Engineer: The target is a SnoaL-like protein from Pseudomonadota.

Target sequence: MTATIQELWTIYADAWRDVSPEERQRLLDACLVDDVTFTSPDNNDQGIANFIPVLEKFQKTFPGAYFETTDLIVQNNQSLATWAMTDRAGTVLLNGHSYARYGEQGRIVHLAGFWQV

Starting binder: VDPAEILERLEREGIDEAIAMFERDGPKNEREMRAAGYTKWQIEDLRRYLYRIREALAEGDAASRRLVRLVLLMINYELGVDDELIDRLLEQYA

A model of the two together, with the target as the first chain:
Amino acid sequence: MTATIQELWTIYADAWRDVSPEERQRLLDACLVDDVTFTSPDNNDQGIANFIPVLEKFQKTFPGAYFETTDLIVQNNQSLATWAMTDRAGTVLLNGHSYARYGEQGRIVHLAGFWQV
Amino acid sequence: VDPAEILERLEREGIDEAIAMFERDGPKNEREMRAAGYTKWQIEDLRRYLYRIREALAEGDAASRRLVRLVLLMINYELGVDDELIDRLLEQYA
């Protein structure tokens, strides 16, 4: 049974949380293709192996923070999320948007993040 | 010049001098930062962050101090400056 786009996006958002390296790898493997491309203000690269340091750096910078999805539009194997970067106390620090494109096997093949402070 | 040198100027001389250092010879600073591995977008983000800090410091209220904290943390997250320098700036400004 193939995960829905909504389910895949939830798994992806959870990978940004303060989880063990094993759990993060499991979450990313479940929602991203191995050679996923990603672009955002902080990075423009390819591959889950290159993406993991970005997520680890996020947790180093904002311990316990996470991304709450406040809206998700799904269209033509693509999604546009609105999210709230939220600290461990529940305070919204920053809002932004993310585009994702989903491949024929269901998993995310490209990510683009948009935010401005 | 690189982002760490600009933030050291912020530490020693304040936001107006940090901005002046960034802007004084913009094309040269951009070339040097590009040569050090920063993208055009990261350099433009640094510019925007410096002006956001100036705006927030001019307001001076609690919400503005929280914004300064966020901006300093985002500079380190995006550009990878120096954890110890950022910690000192947070103590000083936020």

Analyst: All structures and binding effects discussed here are computed, not measured.

Engineer: Take binder mutations L67→F and G80→D. L67 only grazes target V117, and G80, in a loop, grazes target K57.

Analyst: Predicted affinity is higher, so this design becomes the parent. F67 packs against V117 and D80 forms a salt bridge with K57, though two other contacts disappear. Either mutation could explain the gain.

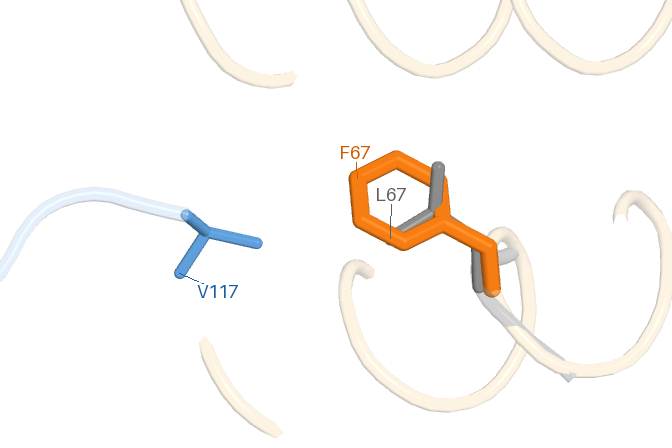
L67→F beside target V117, with the old side chain gray, the new one orange and target residues blue. In every panel, a dashed line is a polar contact in that particular model; the text counts only contacts that most of the models share.

Engineer: What about R52→Q with E78→S? R52 hydrogen-bonds to the backbone of target V117, and E78 rests against target loop residues P41 and D42.

Analyst: Predicted affinity is about the same, and the parent stays. Q52 keeps the backbone bond and S78 hydrogen-bonds to D42, so these neutral polar residues seem adequate substitutes.

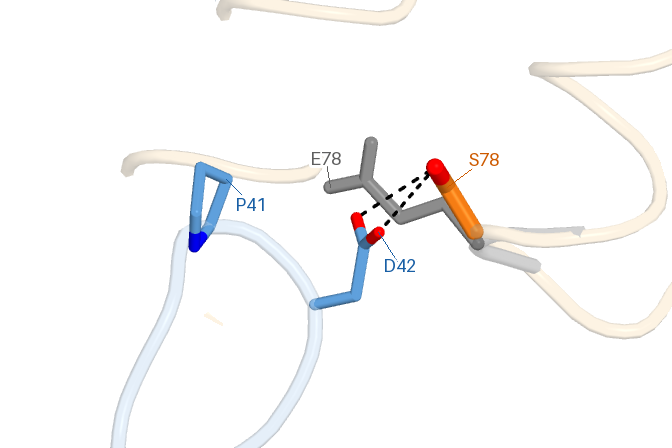
E78→S with target P41 and D42.

Engineer: And R48→V with E78→D? R48, in helix 4, lies against target Q116, and E78 against P41 and D42.

Analyst: The pair is expected to reduce affinity greatly. V48 has no steady target contact, while D78 and binder D45 sit near the like charge of target D42. Lost packing and repulsion may both contribute.

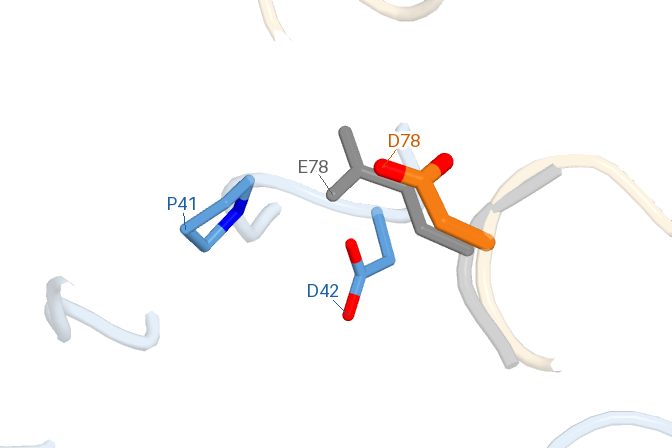
E78→D with target P41 and D42.

Engineer: L70, in helix 5, packs against target F62 and L93. What does L70→K do?

Analyst: It is far inferior by the score, with no reliable binding arrangement predicted. Burying a charge against those hydrophobic side chains is probably too costly.

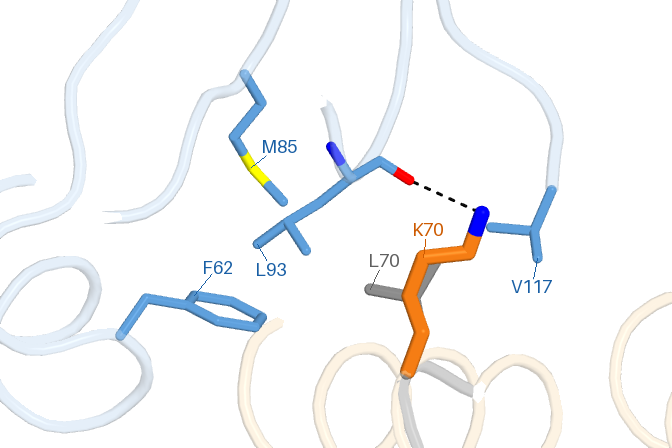
L70→K with target F62, M85, L93 and V117.

Engineer: Suppose E78→F puts a ring beside target P41 and D42.

Analyst: Predicted affinity is much lower. F78 touches D42 and target W115 but leaves P41, and binder D45 comes near D42. A bulky ring may fit poorly against this loop.

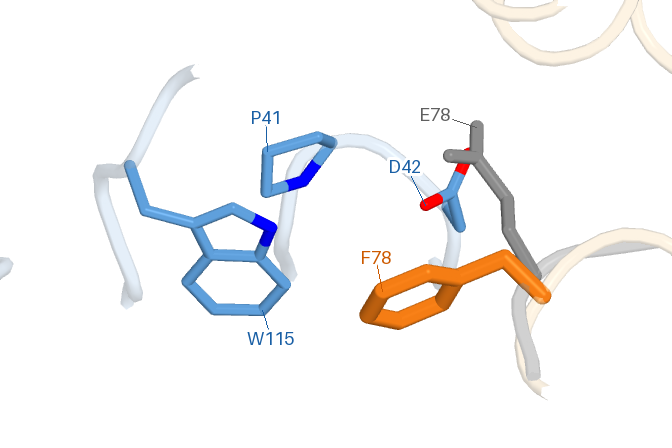
E78→F with target P41, D42 and W115.

Engineer: How does E78→D fare alone, at that same P41 and D42 contact?

Analyst: It is inferior by the score. The shorter side chain loses P41 and holds its charge near D42, as does binder D45, suggesting repulsion. The drop is smaller than with R48→V included, so that mutation probably carried its own cost.

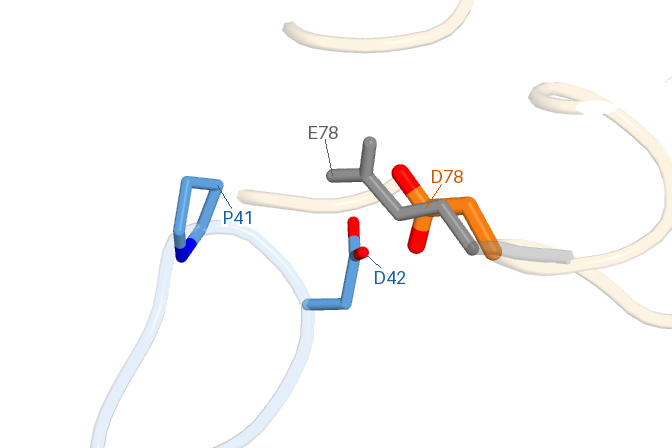
E78→D on its own, with target P41 and D42.

Engineer: Consider L70→D with E78→T, changing the contacts with target F62 and L93 and with P41 and D42.

Analyst: Predicted affinity is far lower, and the binder has no dependable placement. I suspect the charge in the hydrophobic patch, but the two effects cannot be separated.

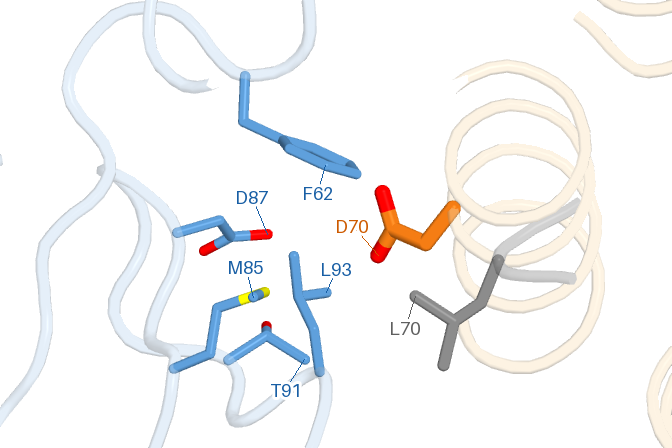
L70→D with target F62, M85, D87, T91 and L93.

Engineer: What about E78→R with D80→E? E78 neighbors target P41 and D42, and D80 pairs with target K57.

Analyst: Together they are expected to reduce affinity. R78 hydrogen-bonds to the P41 backbone and touches P41, D42 and W115, while E80 keeps the salt bridge. These contacts do not explain the loss.

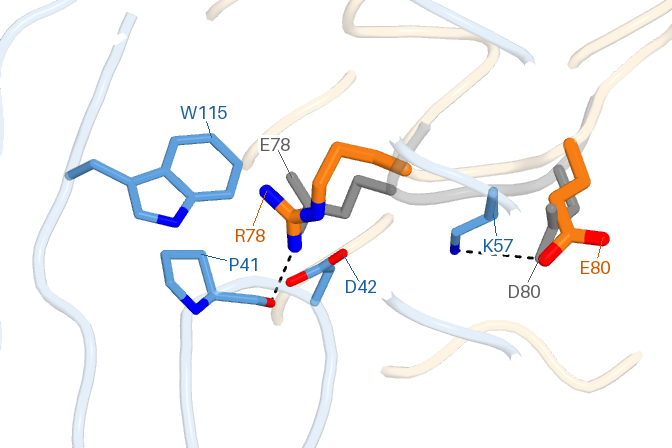
E78→R and D80→E with target P41, D42, K57 and W115.

Engineer: R48 packs against target Q116. What happens with R48→L?

Analyst: The design is far inferior by the score. L48 hardly reaches Q116. Valine also lost this contact, so arginine's length and polar tip probably suit the site.

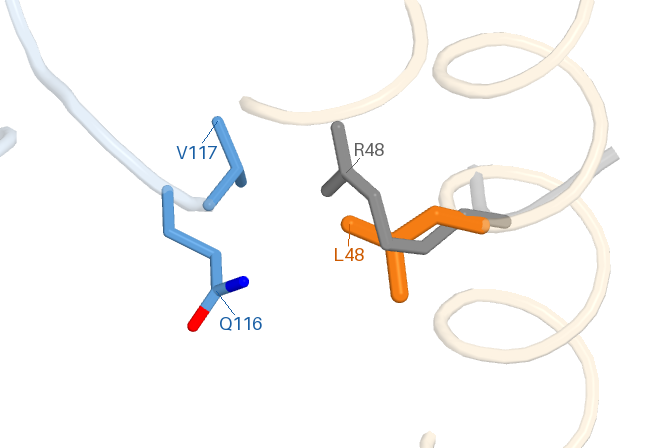
R48→L with target Q116 and V117.

Engineer: Take D45→T with M74→F. D45 brushes target P41, and M74 sits among target F62, L94, W115 and V117.

Analyst: Predicted affinity is essentially unchanged, so neither is kept. T45 makes no lasting contact, and F74 trades W115 for target M85, while binder L70 loses F62. Packing seems rearranged rather than improved.

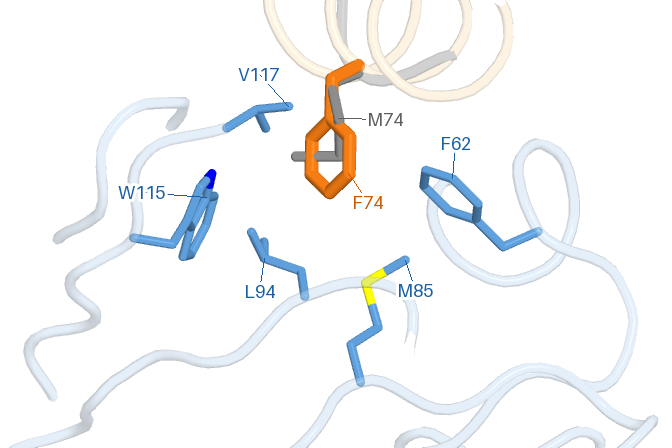
M74→F with target F62, M85, L94, W115 and V117.

Engineer: And Y49→F with L73→F? Y49 lies against target V117, and L73 against target T61 and F62.

Analyst: A large reduction in affinity is expected. F49 keeps V117, but F73 now meets target K57 and F58. The binder shifts, separating its R48 from Q116 and its M74 from F62. The larger residue at 73 may force that move, though it is not tried alone.

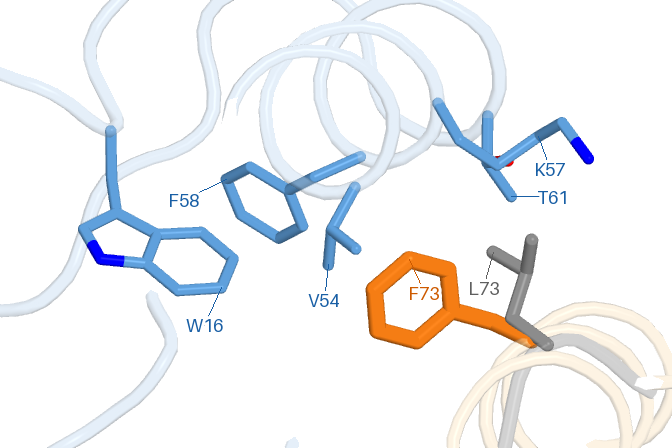
L73→F, with the old binder overlaid on the new pose, beside target W16, V54, K57, F58 and T61.

Engineer: What does L70→E do where leucine meets target F62 and L93?

Analyst: Predicted affinity is much lower, and no trustworthy complex emerges. Together with the lysine result, this suggests the patch rejects either charge.

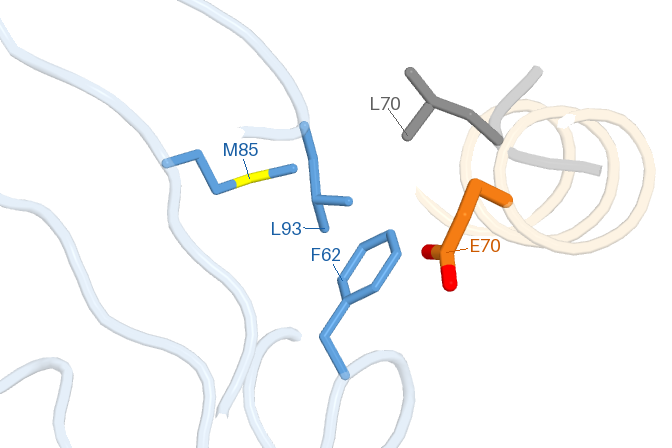
L70→E with target F62, M85 and L93.

Engineer: Consider F67→L with Y77→W. F67 contacts target V117. Y77 packs against target D42, K57, F58 and T61, and hydrogen-bonds to D42 and, through its backbone, K57.

Analyst: This is inferior by the score. L67 only skims V117. W77 adds target W16, F62 and W115 but loses both hydrogen bonds. Either mutation may be responsible, and touching more residues does not ensure a better fit.

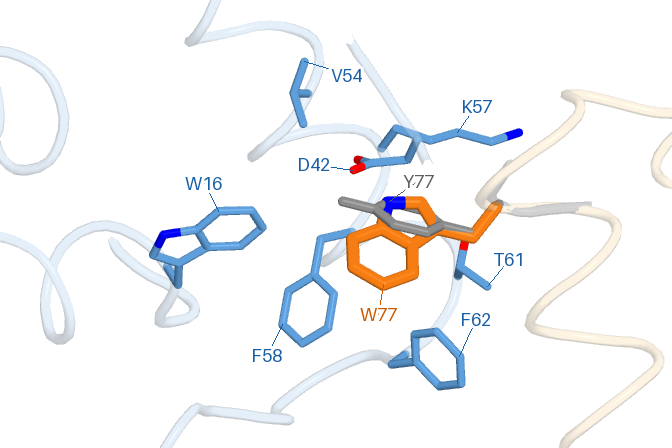
Y77→W with target W16, D42, V54, K57, F58, T61 and F62.

Engineer: What about Y77→F, removing the hydroxyl that bonds to target D42?

Analyst: It is expected to enhance affinity and becomes the parent. F77 retains the packing and the backbone bond to K57, and adds target W115. A nonpolar ring of this size apparently suits the pocket well enough to outweigh the lost bond.

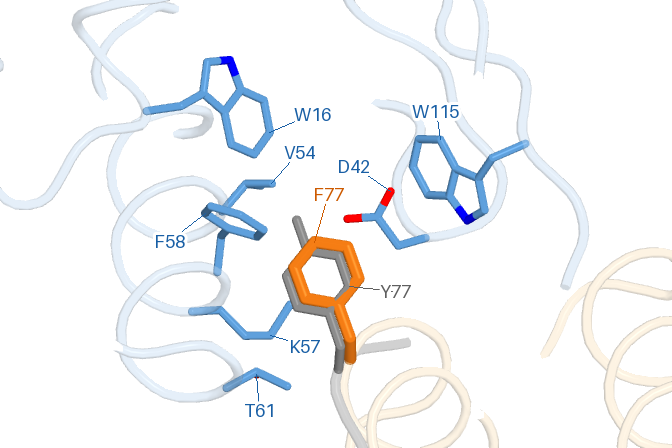
Y77→F with target W16, D42, V54, K57, F58, T61 and W115.

Engineer: Take E44→A with L70→F. E44 has no steady target contact, and L70 touches target F62 and L93.

Analyst: The design is superior by the score, and both mutations carry forward. F70 extends its packing to target M85 and V117, while A44 still makes no regular contact. Binder Q42 gains a hydrogen bond to the target P41 backbone, and M74 loses target L94. Fuller coverage of the hydrophobic patch is a plausible cause, but E44→A may contribute.

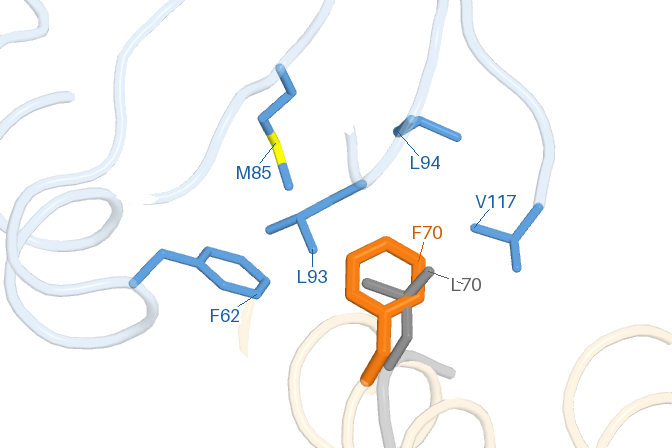
L70→F with target F62, M85, L93, L94 and V117.

Engineer: In this parent, how does E78→L fare against target P41 and D42?

Analyst: Predicted affinity is lower. L78 keeps both contacts and adds W115, but binder F77 loses W115, F70 loses M85, and Q42 loses its bond to P41. Leucine may disturb its neighbors' fit.

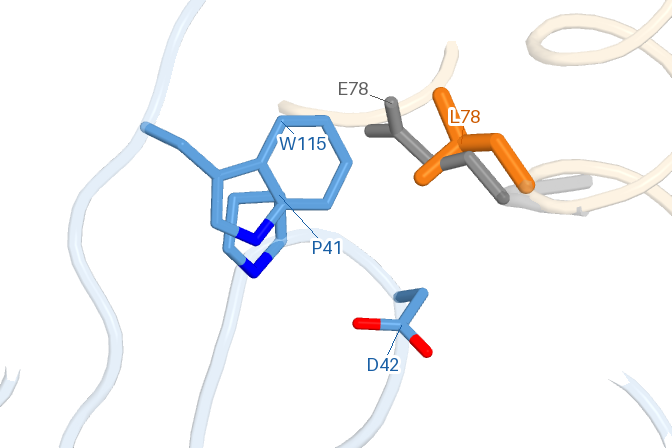
E78→L with target P41, D42 and W115.

Engineer: And F70→N with F77→Q? F70 covers target F62, M85, L93 and V117, while F77 meets D42, K57, F58, T61 and W115.

Analyst: The pair is expected to reduce affinity sharply, and the binder's position becomes uncertain. Polar amides probably cannot replace the rings' hydrophobic packing, though each mutation's share is unknown.

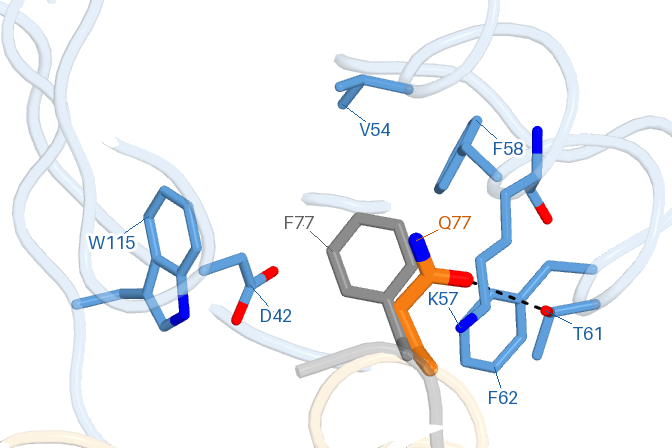
F77→Q with target D42, V54, K57, F58, T61, F62 and W115.

Engineer: Which design is best overall?

Analyst: The one carrying E44→A, L67→F, L70→F, Y77→F and G80→D. Its predicted affinity is far higher than the starting binder's, and its interface is modelled with confidence.

Final binder: VDPAEILERLEREGIDEAIAMFERDGPKNEREMRAAGYTKWQIADLRRYLYRIREALAEGDAASRRFVRFVLLMINFELDVDDELIDRLLEQYA

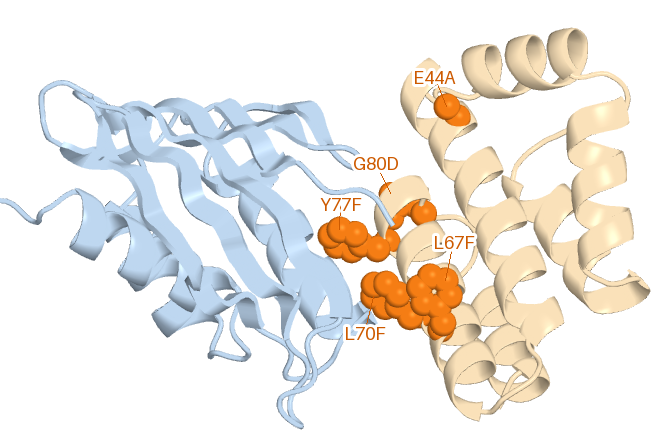
The final complex, with the target pale blue, the binder pale orange and side chains that differ from the start as orange spheres.

Engineer: What does this target want from a binder?

Analyst: The predictions favor a hydrophobic face on helix 5. Binder F70 covers the patch around target F62, M85 and L93, and F77 sits by target F58 and W115, supported by F67, L73 and M74. Around that core, they favor keeping binder R48 against target Q116, a hydrogen-bond donor at 52 for the V117 backbone, and acidic D80 and D83 opposite target K57 and K60. At binder position 78, glutamate is preferred, and serine appears tolerated alongside R52→Q.

They disfavor charge at 70, polar replacements for the rings at 70 and 77 together, shorter hydrophobic residues at 48, and aspartate, leucine or phenylalanine at 78. Extra bulk at 73 or 77 is also suspect, though that evidence comes only from paired mutations.